The target is a bacterial pleckstrin homology domain-containing protein from Rhodococcus.

Target sequence: MTTMRIDDGTLRVRLTTFEKIAGLIGNVDVPLTSIRKVEAHQDGLSAVRGIRAPGLGLPRVRNIGSWRGPGRNDLVSVRRGQPALRIELEGHKRTALVLGADDAEQWAHKLRTAASC

Starting binder sequence: VNFNIKNMTVKEFEELYKSKESDGSYAFVKINDKLVYLYAFEEEVNGKTYYYFFFLVHDKKSPEPHVLVGIFDSYEEIEEFEEEIDEFIERLQ

Backbone model:
Amino acid sequence: MTTMRIDDGTLRVRLTTFEKIAGLIGNVDVPLTSIRKVEAHQDGLSAVRGIRAPGLGLPRVRNIGSWRGPGRNDLVSVRRGQPALRIELEGHKRTALVLGADDAEQWAHKLRTAASC
Amino acid sequence: VNFNIKNMTVKEFEELYKSKESDGSYAFVKINDKLVYLYAFEEEVNGKTYYYFFFLVHDKKSPEPHVLVGIFDSYEEIEEFEEEIDEFIERLQ
């Protein structure tokens, strides 16, 4: 299970080994000061934007990897029917993090408060 | 509905891959001295969608790769398969 925690003014995202291999991606740390907007989505597939980079994927059920386009480099790990966070960033390599979480709404409130957004 | 993890020969995998190469996607990585290959696709059989995951590990010290197959008809079971793969990879390390 992908995990998140806030530690020392930083959101720390830890991916499973399967996610890293399938998506050709790694763990990410983002300063809370980089967070500009947080959305909670009831179905994580609705939170994905852009064009999928190469990697393993089942587009209608499991999206893992990088999603790109003009001004876009999103880190994505979401499942059909699972809630997800969309965390928009400024001043970071990633333009957004799109992460499945059963408690996405609770996390969205927590992150908005912690990042003053 | 439960998924089944099955061993598959390289020949069986190649035949299935050739028949489905345009329908699926894969990832390829190196973990220590092992080459790890993931391939996935979906197939509709009699109006029902099945999800196939192929996990192949080629160890240079072994003449034959290890091939695991996950077959399931519920996208909720994909998470369980991911957990099994994580545990298997941990044992490789």

All structures and binding effects described here are computed predictions; none has been measured.

The first step mutates binder isoleucine 31 to tyrosine and aspartate 86 to proline. The predicted change in binding is a large decrease, with no reliable pose. Ile31 only grazed the target, but Asp86, in the binder's second helix, hydrogen-bonded to the backbone of target Thr17 and Phe18. Proline cannot replace those bonds and may distort the helix.

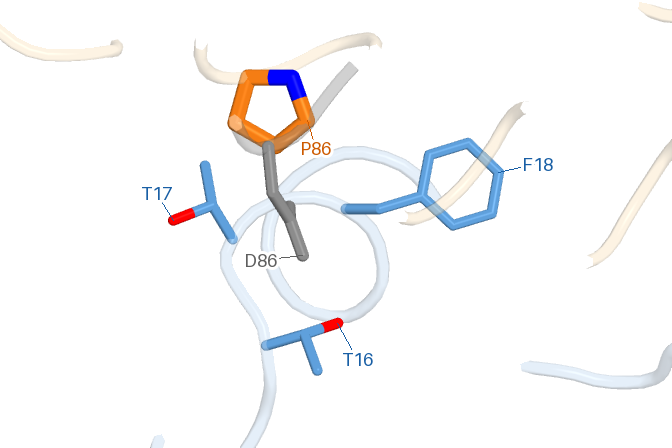
Aspartate 86 to proline near target Thr16, Thr17 and Phe18, with the old side chain gray, the new one orange and target residues blue. Here and below, any dashes link polar atoms that lie close in one sampled model; the text goes by what most predictions agree on, which may be fewer bonds.

Next come phenylalanine 28 to isoleucine, tyrosine 75 to tryptophan and glutamate 79 to phenylalanine. The model suggests that these leave affinity far lower, and it cannot place the binder with confidence. Binder Tyr75 rested against target Val61 and Arg80, and binder Glu79 against target Arg79. Two bulkier side chains on this helix face may crowd the interface.

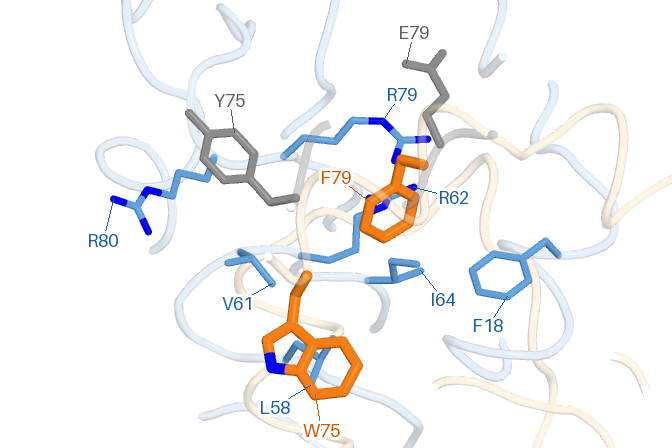
Glutamate 79 to phenylalanine and tyrosine 75 to tryptophan, overlaid on the earlier pose near target Val61, Arg79 and Arg80.

Mutating tyrosine 26 to phenylalanine, leucine 38 to serine and phenylalanine 53 to methionine gives what is predicted to be a worse binder. In the binder's sheet, Ser38 meets target Leu56 but gives up leucine's packing against Phe18, Ile21 and Ala22, while Met53 keeps Phe18 and Leu58 but loses Leu56. Poorer coverage of this hydrophobic patch is a likely cause.

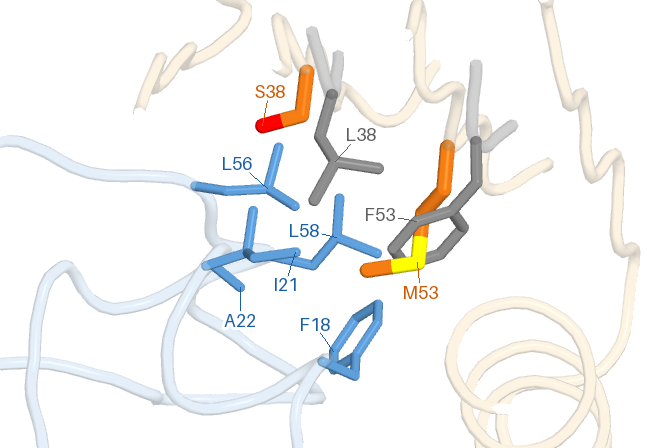
Phenylalanine 53 to methionine and leucine 38 to serine, with target Phe18, Ile21, Ala22, Leu56 and Leu58.

With isoleucine 31 to leucine and glutamate 79 to leucine, the binder is predicted to hold the target more firmly, and both mutations are carried forward. Binder Leu31 still only brushes target Ile21, and binder Leu79 lies against target Arg79 as glutamate did. Leucine may suit the arginine's aliphatic stem, but the unchanged contacts do not explain the gain.

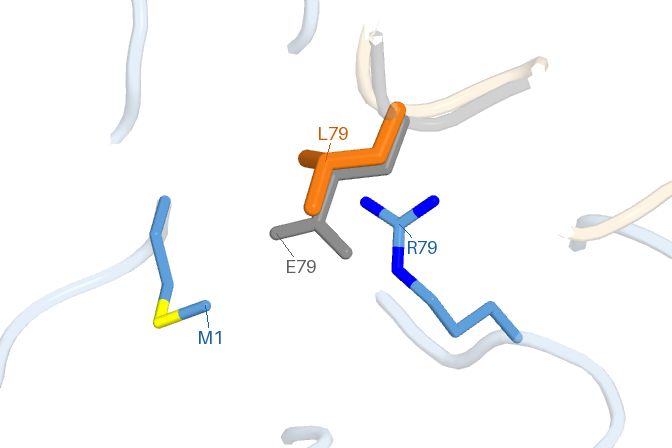
Glutamate 79 to leucine beside target Met1 and Arg79.

The mutant combining phenylalanine 53 to aspartate, leucine 79 to methionine and isoleucine 89 to valine is expected to bind far less avidly than the best design so far, and has no dependable pose. The original residues touched target Leu58, Arg79 and Thr17, respectively. Aspartate is the most suspect change, since it brings a charge to a hydrophobic surface.

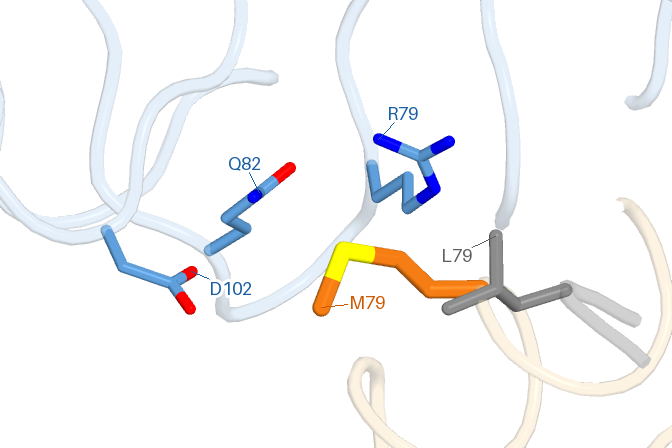
Leucine 79 to methionine near target Arg79, Gln82 and Asp102.

For serine 25 to leucine, leucine 31 to glycine and alanine 40 to isoleucine, the computed effect is a steep fall in binding, again without a trustworthy pose. Ser25, in the binder's first strand, hydrogen-bonded to the backbone of target Gly57, which a leucine side chain cannot do. Isoleucine may also crowd target Leu56 and Leu58, and glycine may loosen the strand.

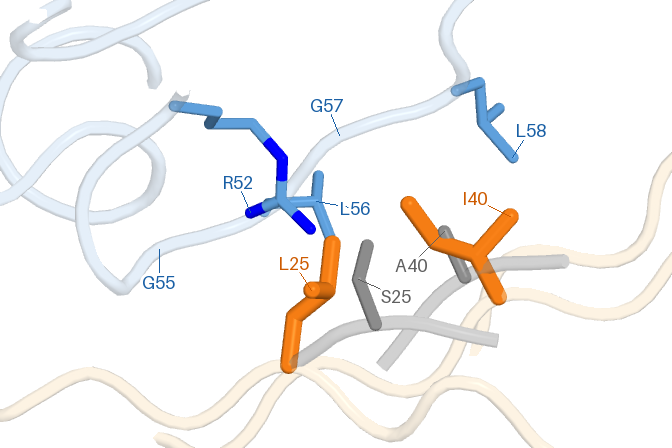
Serine 25 to leucine and alanine 40 to isoleucine, overlaid on the earlier pose near target Leu56, Gly57 and Leu58.

The following step takes alanine 27 to threonine, tyrosine 39 to leucine and isoleucine 85 to valine. Modelled affinity rises, and this becomes the best design so far. Ala27 touched only target Ala22; threonine also reaches Leu24 and Gly55 and hydrogen-bonds to the backbone of Ile21. Binder Leu39 makes no lasting contact, and Val85 stays against target Phe18. Threonine's combination of hydroxyl and methyl groups plausibly helps, although it is not tested alone.

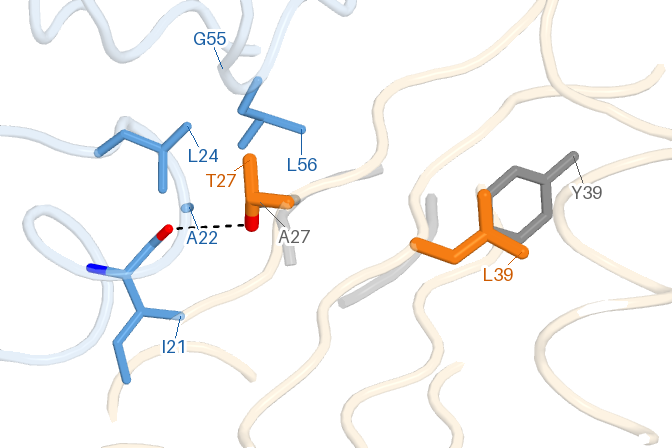
Alanine 27 to threonine and tyrosine 39 to leucine, with target Ile21, Ala22, Leu24, Gly55 and Leu56.

Changing threonine 27 to valine, phenylalanine 28 to tyrosine and phenylalanine 55 to tryptophan yields a much worse binder in the prediction. Valine preserves threonine's packing but loses the hydrogen bond to target Ile21, consistent with a role for the hydroxyl. Binder Trp55 spreads onto target Phe18 and Ala22, while binder Leu38 loses Phe18, so the larger ring may be displacing a useful neighbor.

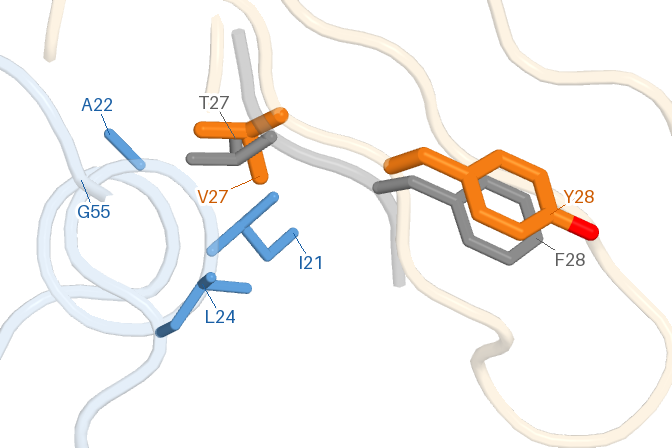
Threonine 27 to valine and phenylalanine 28 to tyrosine, with target Ile21, Ala22, Leu24 and Gly55.

With phenylalanine 55 to tryptophan and glutamate 82 to aspartate, the binder's predicted hold is far weaker and its placement uncertain. Glu82, in the second helix, lay against target Phe18 and formed salt bridges with Arg62 and Arg79. Aspartate keeps the charge but may lack the reach, though the tryptophan could share the blame.

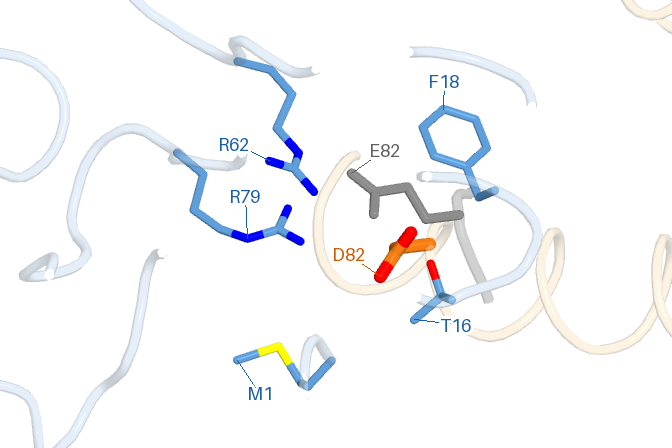
Glutamate 82 to aspartate, overlaid on the earlier pose near target Phe18, Arg62 and Arg79.

A mutant carrying lysine 60 to valine, isoleucine 78 to valine and aspartate 86 to asparagine should, by the model, bind much less avidly. Binder position 60 makes no stable contact either way, and Asn86 hydrogen-bonds to the backbone of target Thr17 and Phe18. Those residues begin a helix, where a negative charge may be preferred. Packing also shifts in the sheet, with binder Phe53 losing target Leu58.

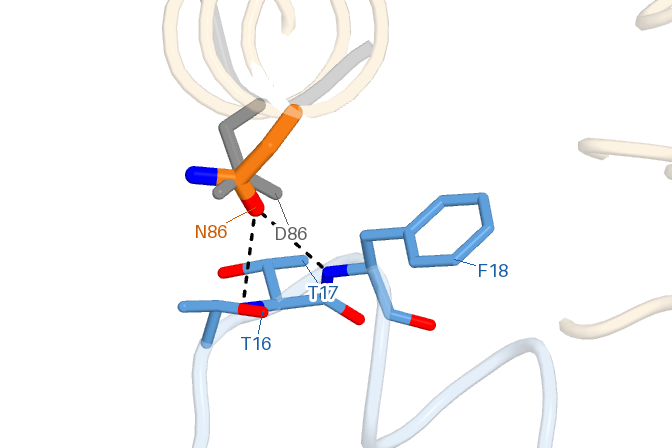
Aspartate 86 to asparagine beside target Thr16, Thr17 and Phe18.

Serine 25 to glutamine and glutamate 80 to arginine together bring a large predicted drop in binding. Glutamine only skims target Gly55, Leu56 and Gly57, losing serine's packing and hydrogen bond, which suggests that this site needs a short side chain. Binder position 80 has no consistent target contact before or after.

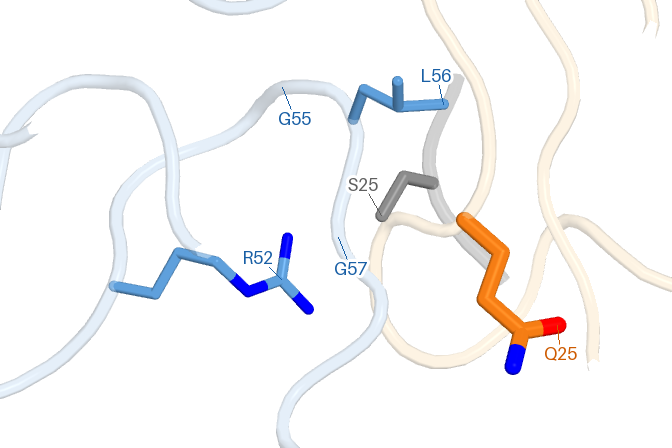
Serine 25 to glutamine near target Arg52, Gly55, Leu56 and Gly57.

The next mutations are phenylalanine 41 to leucine, tyrosine 75 to glycine and glutamate 82 to isoleucine. The model puts affinity far below that of the best design so far and finds no convincing pose. Isoleucine cannot form the salt bridges to target Arg62 and Arg79, while glycine removes the side chain that met target Arg80 and may destabilize the binder's helix.

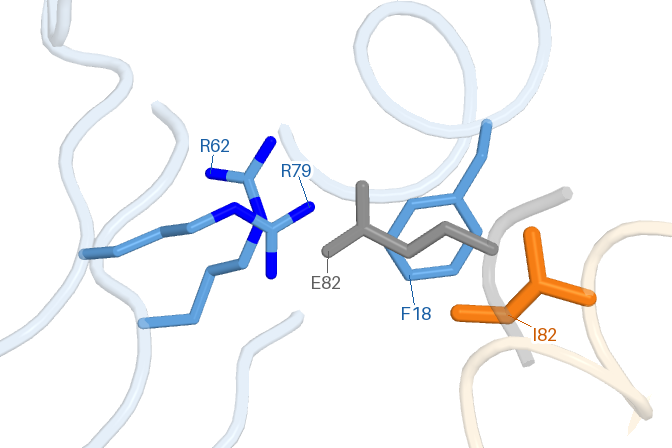
Glutamate 82 to isoleucine beside target Phe18, Arg62 and Arg79.

Phenylalanine 53 to tyrosine with tyrosine 75 to leucine is predicted to make a much poorer binder. Tyr53 retains target Phe18, Leu56 and Leu58, and Leu75 adds target Val61 to Arg80, although binder Phe55 loses target Ile21. These contacts hardly account for the decline; burying the new hydroxyl among hydrophobic residues may be costly.

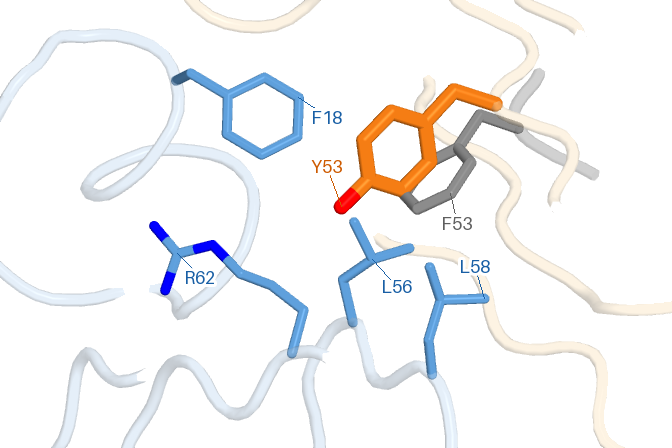
Phenylalanine 53 to tyrosine among target Phe18, Leu56, Leu58 and Arg62.

With serine 25 to methionine and aspartate 86 to serine, the modelled binder holds the target far less firmly. Methionine trades target Leu56 and Gly57 for Arg52, and nearby binder Thr27 loses its hydrogen bond, as though the strand had shifted. Ser86 still bonds to the backbone of target Phe18 but, like asparagine, lacks the charge.

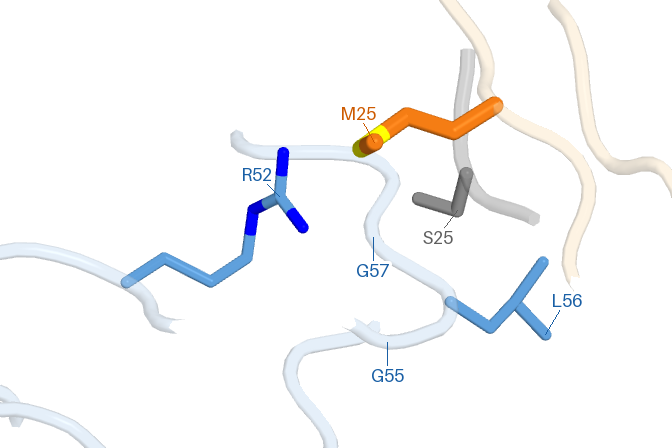
Serine 25 to methionine near target Arg52, Gly55, Leu56 and Gly57.

The phenylalanine 41 to methionine and glutamate 42 to tyrosine mutant is expected to bind much less avidly. Position 41, in the binder's second strand, remains in marginal contact with target Leu58. Tyr42 exchanges a salt bridge with target Arg60 for a glancing contact with Leu58, and the missing charge pair is the likeliest explanation.

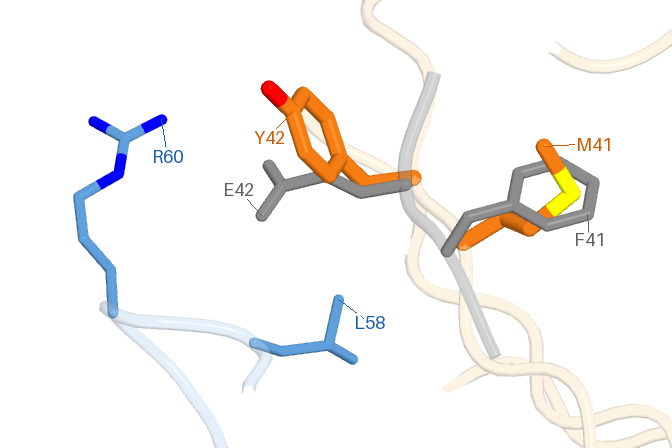
Glutamate 42 to tyrosine and phenylalanine 41 to methionine, with target Leu58 and Arg60.

For glutamate 42 to tryptophan and glutamate 82 to phenylalanine, computed binding falls sharply and no credible pose emerges. The two glutamates paired with target Arg60, Arg62 and Arg79. Bulky neutral rings probably leave these charges poorly compensated.

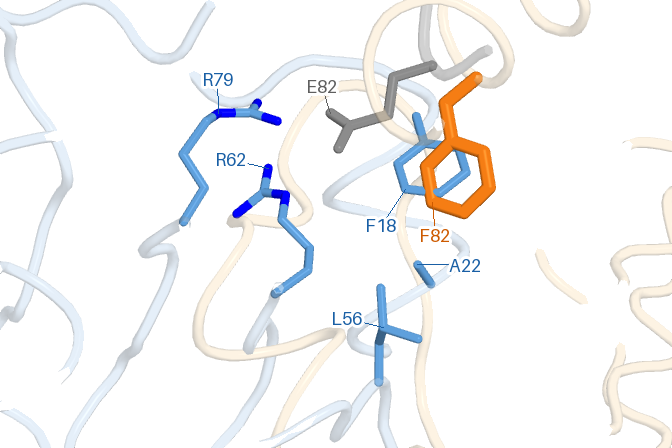
Glutamate 82 to phenylalanine, overlaid on the earlier pose near target Phe18, Arg62 and Arg79.

The model suggests that isoleucine 78 to methionine and glutamate 82 to valine leave affinity far lower, with the pose unresolved. Binder Ile78 had only slight contact with target Val61, whereas valine forfeits both salt bridges of Glu82. Every replacement of this glutamate has accompanied a lost pose, though always alongside other mutations.

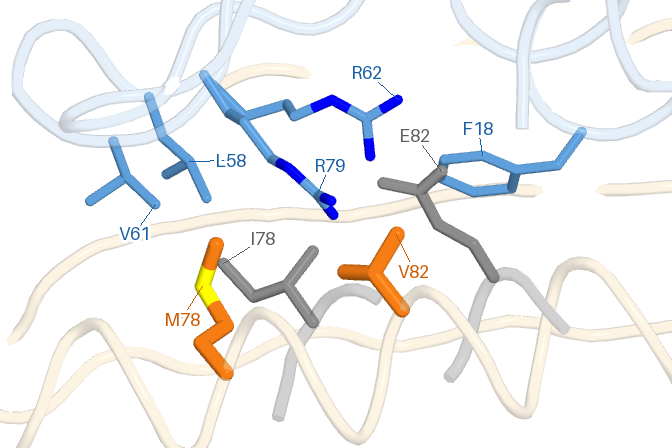
Glutamate 82 to valine and isoleucine 78 to methionine, with target Phe18, Val61, Arg62 and Arg79.

Mutating asparagine 32 to glycine, phenylalanine 41 to tyrosine and tyrosine 75 to valine gives a better predicted binder, and all three are kept. Binder loop position 32 stays clear of the target, and Tyr41 only grazes target Leu58. Val75 meets target Val61 and Arg79 in place of Arg80, while binder Glu82 keeps only its Arg62 salt bridge. A compact side chain may seat the helix better, but valine's contribution is not isolated.

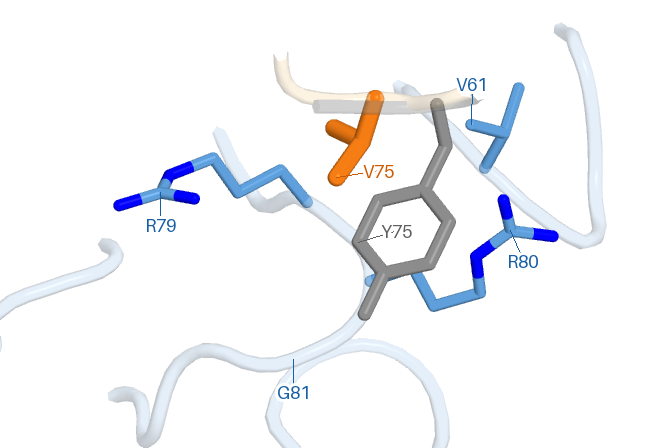
Tyrosine 75 to valine beside target Val61, Arg79, Arg80 and Gly81.

This design is the best overall, with a confidently modelled interface and far better predicted binding than the start. It carries Thr27, Leu31, Gly32, Leu39, Tyr41, Val75, Leu79 and Val85.

Final binder sequence: VNFNIKNMTVKEFEELYKSKESDGSYTFVKLGDKLVYLLAYEEEVNGKTYYYFFFLVHDKKSPEPHVLVGIFDSVEEILEFEEEVDEFIERLQ

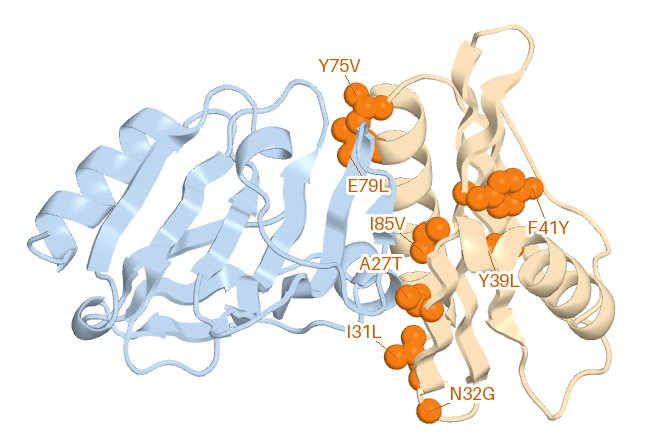
The whole final complex, with the target pale blue, the binder pale orange and side chains that differ from the start as orange spheres.

The predictions favor a binder that covers the target's hydrophobic patch of Phe18, Ile21, Ala22, Leu56 and Leu58 with nonpolar side chains, notably Leu38 and Phe53 from the sheet and Val85 from the helix. Small hydroxyl-bearing residues at binder positions 25 and 27 suit the backbone of target Gly57 and Ile21. Acids are favored at three binder sites: Glu42 for target Arg60, Glu82 for target Arg62, and Asp86 for the helix start at target Phe18. Along target Val61 and Arg79, the preferred design uses valine at binder position 75 and leucine at 79.

The predictions argue against long side chains at binder position 25, polar ones at 38 or 53, tryptophan at 55, and shortening Glu82 or neutralizing any of the three acids. Because every step combines mutations, these preferences remain inferences, best supported where several different replacements fare alike, as at positions 25, 53, 82 and 86.